# Mutating a nanobody against an anti-sigma factor antagonist

The target was an anti-sigma factor antagonist from Actinomycetes.

Target sequence: MGGYELAFTMRERVAGGAITIELVGEIDILAEQQLGPRIEALAGRCRADLVIDLRGVTFLDASGLRLLLRARNRAVRCGGRLRVVRGGPRVTKVFRVVQLEAAFSWLDAPPGTGVPCGPRDGSVPA

Starting nanobody, numbered sequentially along the chain: QVQLVESGGGLVQAGGSLRLSCAASGRTSSILDMGWFRQAPGKEREFVAVVWIAIGMPDYAHSVKGRFTISRDNAKNTVYLQMNSLKPEDTAVYYCAVESLESKSFGDYYWGQGTQVTVSS

Computed backbone of the complex, before any changes:
């Protein structure tokens, strides 16, 4: 078996009740093959709240779009949702050119950046 | 408002083939994906296949991959389901389904009335 170099990475984090998947680099056929199974498994959880963050994506082609659409379809069919943090203008244009921008729910930043201030005594909000 | 007209169901022997069709009319410019679900007696309705209208990308349930092919007519808002190598467990009512931007939320489909497919052994 040969080694290979990946032009992409993926990081998962939980924030604000959602699972945010940060994608970085070139999201092409190899990314679809390598990342697709994990992303679809997360999307297929009952009432999954999944966020795909495209801010680090430098290239997105038809294979990357397929990965996102399959994840979106899996999530909505399982009673959940998929939201997408908007990437750079060139990546966003890919969705517009193929007329898929309206098929996704867009965010400008991932959720869960709020202060984790639990309801304690009155000194906390001060 | 989207209206859906299905056809092509029937009785066929195991190993045989059927071709279903579904034509969409009305406000079709907001259709995202279109395809088929099925429901066998006493079971929940299950996903079979869809195609994303804007880019022609199909998606299939695992149980039908390699046997069923979804396609569409670009000149019309019509999708077809070619069902080959049919098995008795494919017996169900097949419902045409459309996901539209006019639905309350993603995943809320408009449904046809259904067409019966019966596969005898």
């Amino acid at each position: 078996m040969g080694g290979y170099e990946l032009a992409f990475t993926m990081r998962e984090r939980v924030a604000g009740g959602a699972i945010t998947i940060e994608l970085v680099g070139e999201i092409d056929i190899l990314a679809e093959q390598q990342l697709g199974p994990r992303i679809e498994a997360l999307a297929g959880r009952c009432r999954a709240d999944l966020v795909i963050d495209l801010r680090g994506v430098t290239f997105l082609d038809a294979s990357g779009l397929r990965l996102l659409l399959r994840a979106r379809n899996r999530a909505v069919r399982c009673g959940g949702r998929l939201r997408v943090v908007r990437g750079g203008p060139r990546v966003t244009k890919v969705f517009r050119v193929v007329q898929l921008e309206a098929a996704f729910s867009w965010l400008d930043a991932p959720p869960g950046t709020g202060v984790p201030c639990g309801p304690r005594d009155g000194s906390v909000p001060a | 408002q989207v209206q859906l007209v299905e056809s092509g169901g029937g009785l066929v022997q195991a190993g045989g083939s059927l071709r279903l069709s579904c034509a969409a009319s009305g406000r079709t410019s907001s259709i995202l994906d279109m395809g088929w679900f099925r429901q066998a007696p006493g079971k929940e309705r299950e996903f079979v296949a869809v195609v994303w209208i804007a880019i022609g990308m199909p998606d299939y349930a695992h149980s039908v991959k390699g046997r069923f092919t979804i396609s569409r007519d670009n000149a019309k808002n019509t999708v077809y389901l070619q069902m080959n190598s049919l098995k008795p467990e494919d017996t169900a009512v097949y419902y045409c389904a459309v996901e539209s931007l006019e639905s309350k939320s993603f995943g809320d489909y408009y449904w046809g009335q259904g067409t019966q497919v019966t596969v005898s052994s």

All structures and outcomes here were computed, not measured.

## 1. D33→S/L101→K

Binder D33, in CDR1, grazed target N73 and R77, while L101, in CDR3, rested against target A102. The predicted result of D33→S/L101→K was a gain in binding over the starting design, making this variant the template for further mutations.

S33 made no lasting contact, and K101 stayed against A102. Binder F106 gained target S105, and binder M57 lost target L69. Neither mutation could be credited alone.

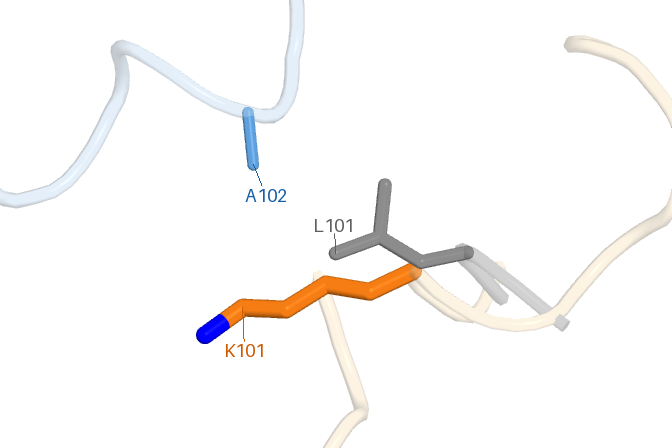
L101→K beside target A102, with the old side chain gray, the new one orange and the target blue. In every panel, a dashed line is a polar contact in that particular model; some don't hold up in repeat predictions, and the text doesn't count them.

## 2. F106→P

In CDR3, binder F106 lay across target R72, V76, A103, F104 and S105. With F106→P, the modelled hold on the target was about the same, and the template stayed. Proline only brushed R72, V76 and S105, suggesting that the ring's broad contact was dispensable.

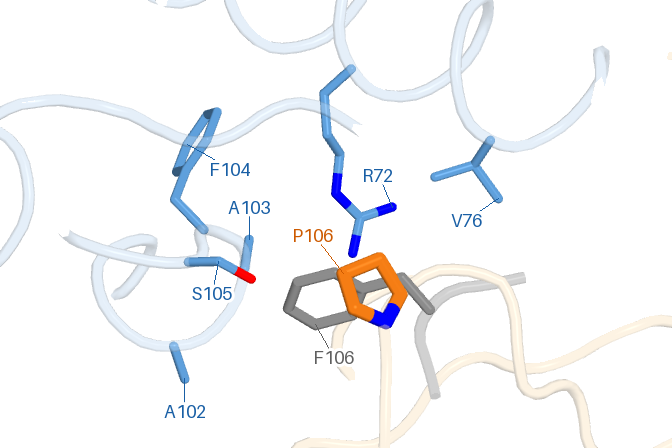
F106→P near target R72, V76 and A102 through S105.

## 3. Y109→R

Binder Y109, in CDR3, had no consistent target contact. In the model, Y109→R appeared to leave the nanobody worse at binding, and it was dropped.

Arginine skimmed target N73, while binder M57 regained target L69 and binder F106 lost target S105. These shifts offered no clear explanation.

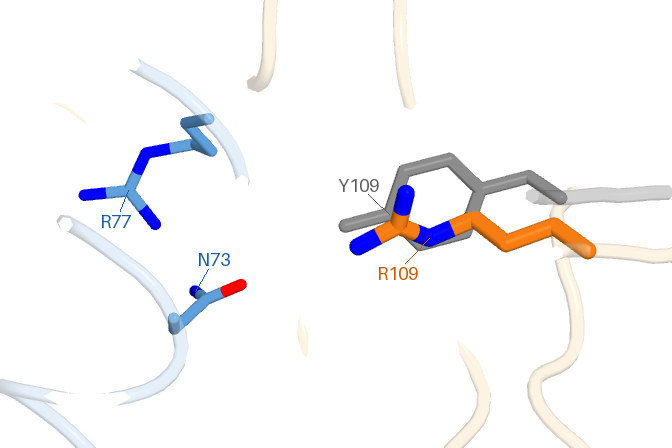
Y109→R with target N73 and R77.

## 4. A54→P/D59→S

In CDR2, binder A54 touched target Q99, and binder D59 lay against target R70 in a salt bridge. Modelled with the target, A54→P/D59→S seemed a far weaker binder than the template and was discarded.

It could not be placed reliably. Losing the charge pair or constraining the loop with proline might have been responsible.

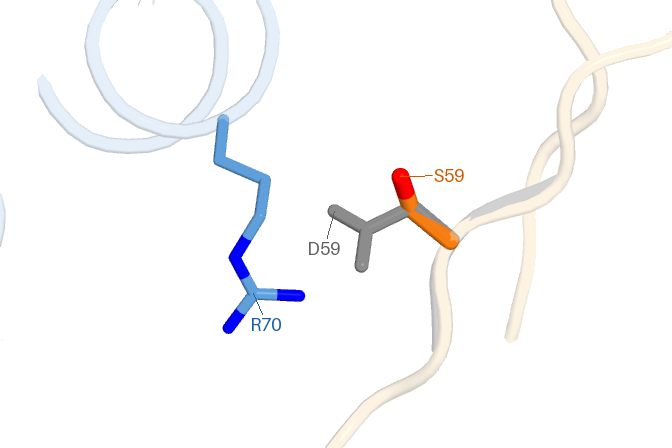
D59→S near target R70, with the variant laid onto the earlier design's pose.

## 5. I55→V

Binder I55, in CDR2, nestled against target V98 and L100. I55→V likely made a tighter binder, according to the prediction, and this variant became the template.

Valine kept both contacts with one carbon fewer, perhaps fitting this hydrophobic patch more comfortably. Binder framework residue K65 also came near target R70, a potentially unfavorable pairing of positive charges.

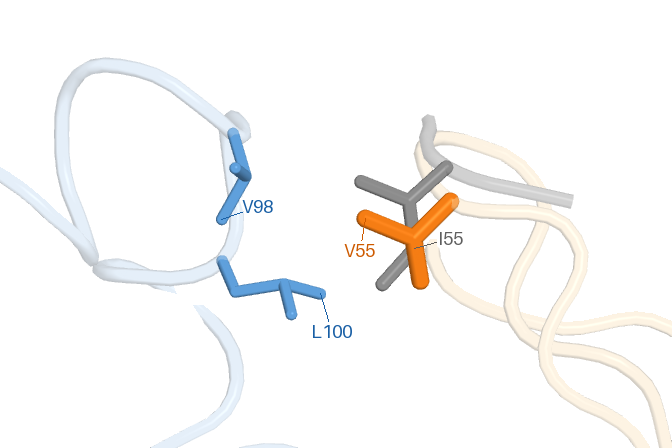
I55→V beside target V98 and L100.

## 6. L32→A/F106→E

Binder L32, in CDR1, touched target A102, while binder F106 covered the patch around target R72 and V76. For L32→A/F106→E, the computed result was a large loss in binding, so the template stood.

No dependable binding arrangement emerged. Both mutations removed hydrophobic surface, but their effects could not be separated here.

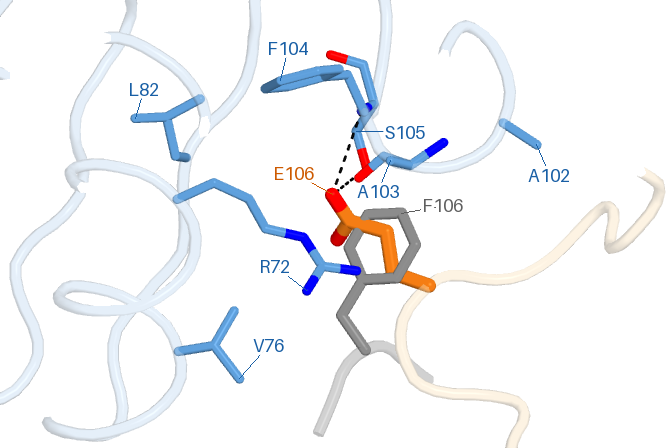
F106→E among target R72, V76, L82 and A102 through S105.

## 7. M57→I/P58→T

In CDR2, binder M57 met target A62, L65 and R66, while its neighbor P58 had no stable contact. With M57→I/P58→T, the predicted hold tightened, and both mutations entered the template.

I57 contacted target L65, R66 and L69, and T58 formed a backbone hydrogen bond to target R70. Binder L32 lost target A102. The branched side chain's fit, the new bond, or both may have helped.

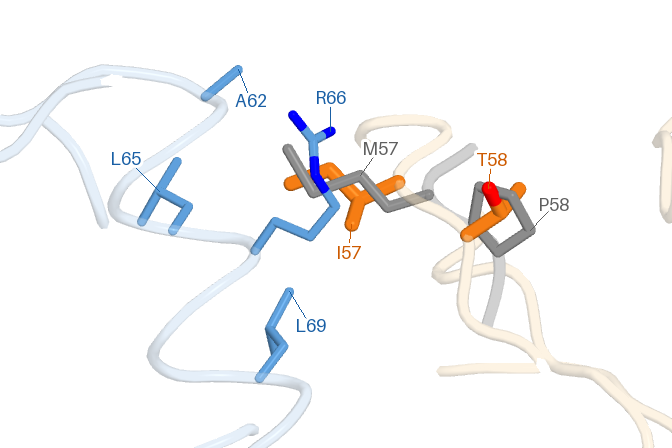
M57→I/P58→T with target A62, L65, R66 and L69.

## 8. W52→Y/F106→P

Binder W52, in CDR2, pressed against target L69, N73 and L100, and binder F106 still covered the patch around target V76. In the model, W52→Y/F106→P appeared to leave binding no better or worse, and was not adopted.

Y52 retained L69 and L100 and hydrogen-bonded to N73, while P106 kept only V76. Tyrosine's ring plausibly did much of tryptophan's job.

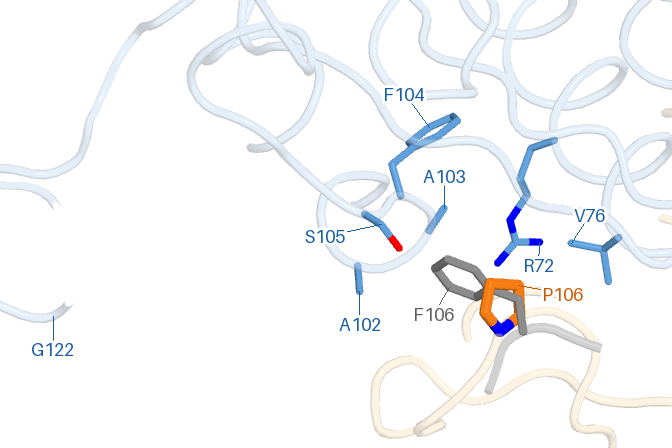
F106→P near target R72, V76, A102 through S105, and G122.

## 9. D59→G/S105→T

Binder D59 paired with target R70, whereas the binder's own S105, in CDR3, had no regular target partner. The modelled D59→G/S105→T variant seemed a much weaker binder and was set aside.

Its position on the target was uncertain. This second setback involving D59 hinted that the salt bridge mattered, though neither variant isolated it.

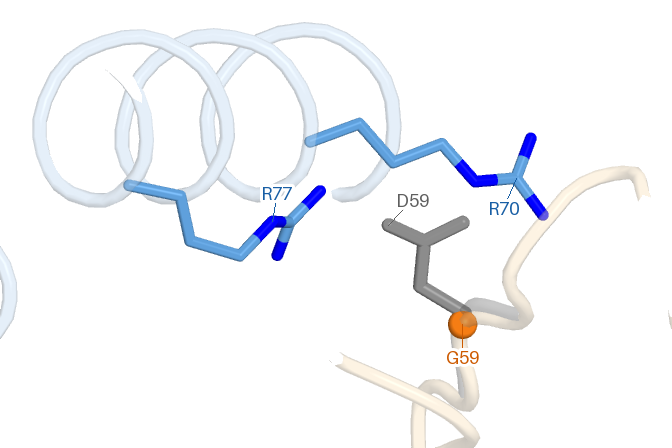
D59→G near target R70 and R77, with the variant overlaid on the earlier design's pose.

## 10. F106→W

Binder F106 spanned target R72, V76 and A103 through S105. F106→W likely made predicted binding neither tighter nor looser, leaving the template in place.

Tryptophan exchanged target A103 for L82, and binder framework residue F47 picked up target N73. The larger ring apparently offered no net benefit.

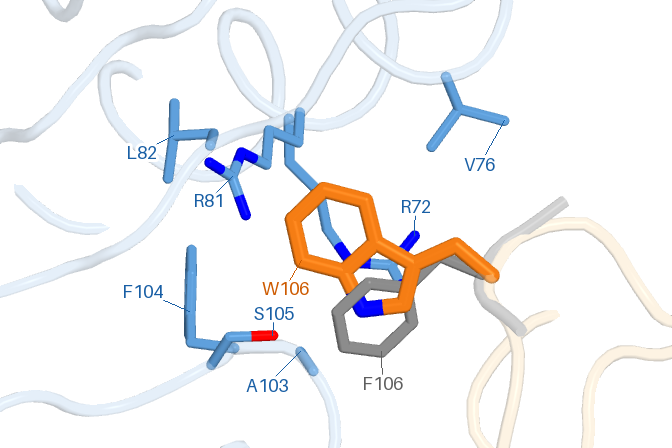
F106→W among target R72, V76, R81, L82 and A103 through S105.

## 11. E99→S/K101→G

In CDR3, binder E99 formed a salt bridge with target R72, and binder K101 leaned on target A102. The predicted result of E99→S/K101→G was a large loss in binding, and the pair was rejected.

S99 had no persistent contact, and G101 scarcely reached A102. The missing charge pair, reduced packing or a floppier loop could each have contributed.

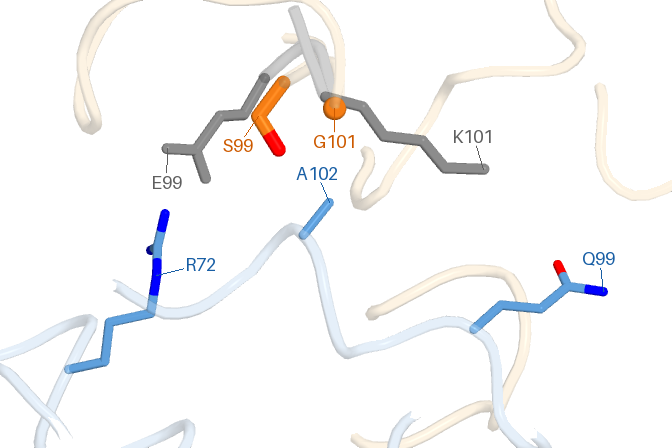
E99→S/K101→G with target R72, Q99 and A102.

## 12. A54→P/F106→L

Binder A54 sat against target Q99, and binder F106 against the patch around target R72. With A54→P/F106→L, the computed hold was essentially unchanged, as was the template.

P54 touched target Q99 and L100, L106 kept only R72, and binder W52 lost L100. Proline's acceptance here pointed toward D59→S as the problem in variant 4, although the template had since changed.

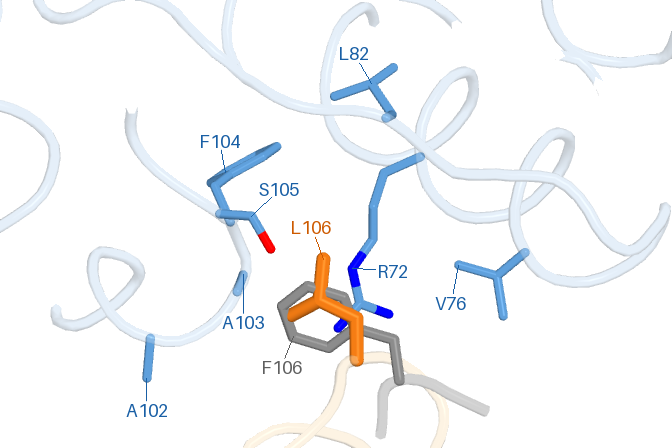
F106→L near target R72, V76, L82 and A102 through S105.

## 13. W52→N

Binder W52 bridged target L69, N73 and L100. In the model, W52→N appeared to leave the nanobody far worse at binding, and it was not kept.

Asparagine retained L69 and hydrogen-bonded to N73 but lost L100. Binder I57 and K101 also lost target L65 and A102, respectively. Since the tolerated tyrosine had bonded to N73 too, the missing ingredient was probably a large ring against the leucines.

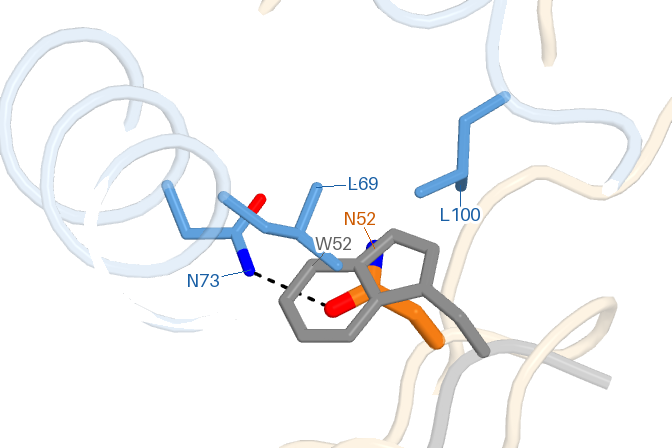
W52→N with target L69, N73 and L100.

## 14. I57→E/S105→P

Binder I57 lay along target L65, R66 and L69, while binder S105 lacked a steady contact. Modelled in complex, I57→E/S105→P seemed a far weaker binder, so the template remained.

No trustworthy placement was found. A charge beside the target's leucines may have been costly, or proline may have distorted CDR3.

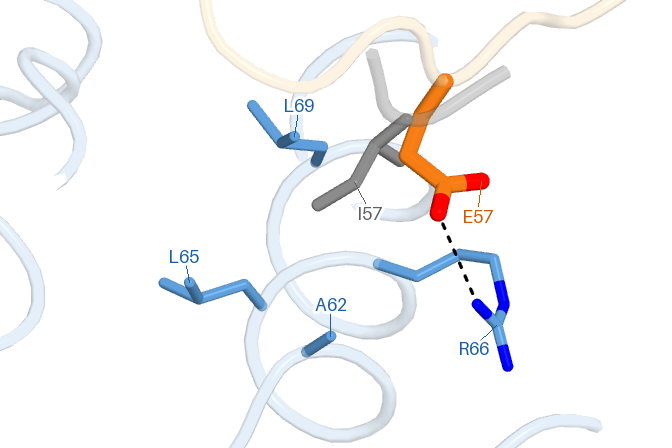
I57→E beside target A62, L65, R66 and L69.

## 15. F106→E

F106→E, now alone, replaced the binder ring that covered target R72, V76 and A103 through S105. Binding was predicted to be neither tighter nor looser, and the template was retained.

Glutamate kept R72 and V76 and hydrogen-bonded to target S105, while binder F47 gained target N73. This cast suspicion on L32→A, or the combination, in variant 6, albeit on an earlier template.

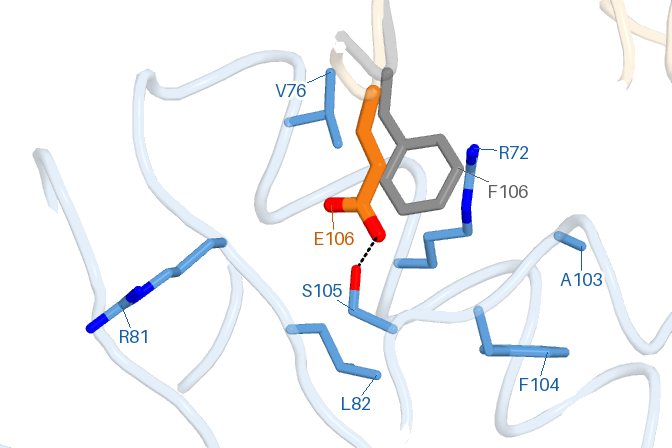
F106→E among target R72, V76, R81, L82 and A103 through S105.

## 16. F106→Y

F106→Y added a hydroxyl to the binder ring lying over target R72, V76 and A103 through S105. The computed result was parity in binding with the template, which was kept.

Tyrosine retained R72 and V76 and hydrogen-bonded to the target backbone at L82 and S105, and to that serine's side chain. These bonds may only have offset lost packing and displaced water.

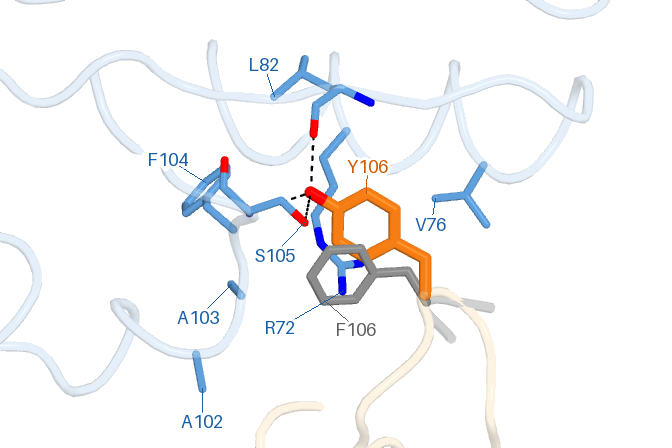
F106→Y near target R72, V76, L82 and A102 through S105.

## What this target wants from a binder

The best design was variant 7, carrying D33→S/I55→V/M57→I/P58→T/L101→K. It was predicted to bind far better than the start, with a confidently modelled interface.

Final sequence: QVQLVESGGGLVQAGGSLRLSCAASGRTSSILSMGWFRQAPGKEREFVAVVWIAVGITDYAHSVKGRFTISRDNAKNTVYLQMNSLKPEDTAVYYCAVESKESKSFGDYYWGQGTQVTVSS

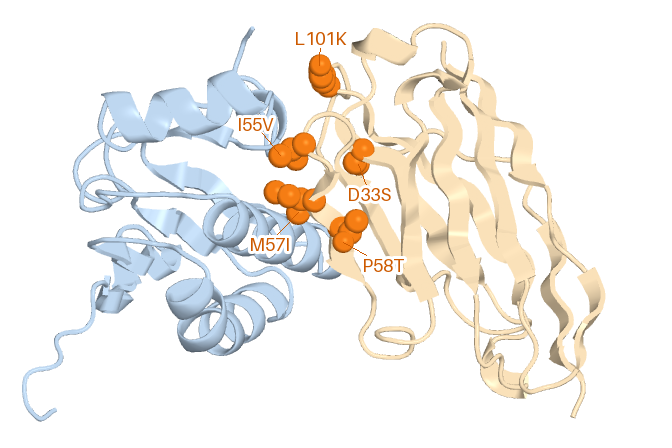
The final complex, with the target pale blue, the binder pale orange and side chains that differ from the start as orange spheres.

The predictions favored hydrophobic CDR2 side chains against the target's helices: an aromatic at binder position 52 for target L69 and L100, and valine over isoleucine at 55 for target V98 and L100. Binder I57, along target L65 and L69, was favored jointly with T58 and its backbone hydrogen bond.

They also favored keeping acidic residues at binder positions 59 and 99, opposite target R70 and R72, along with binder L32, S33 and K101, though all that evidence came from paired mutations. Binder position 106, despite its broad contacts, accepted aromatic, aliphatic and acidic residues, and even proline, without improvement.

The clearest changes to avoid in the binder were a small polar residue at 52 and arginine at 109. Less certainly, the predictions argued against removing either salt bridge, shortening L32 or placing a negative charge at 57.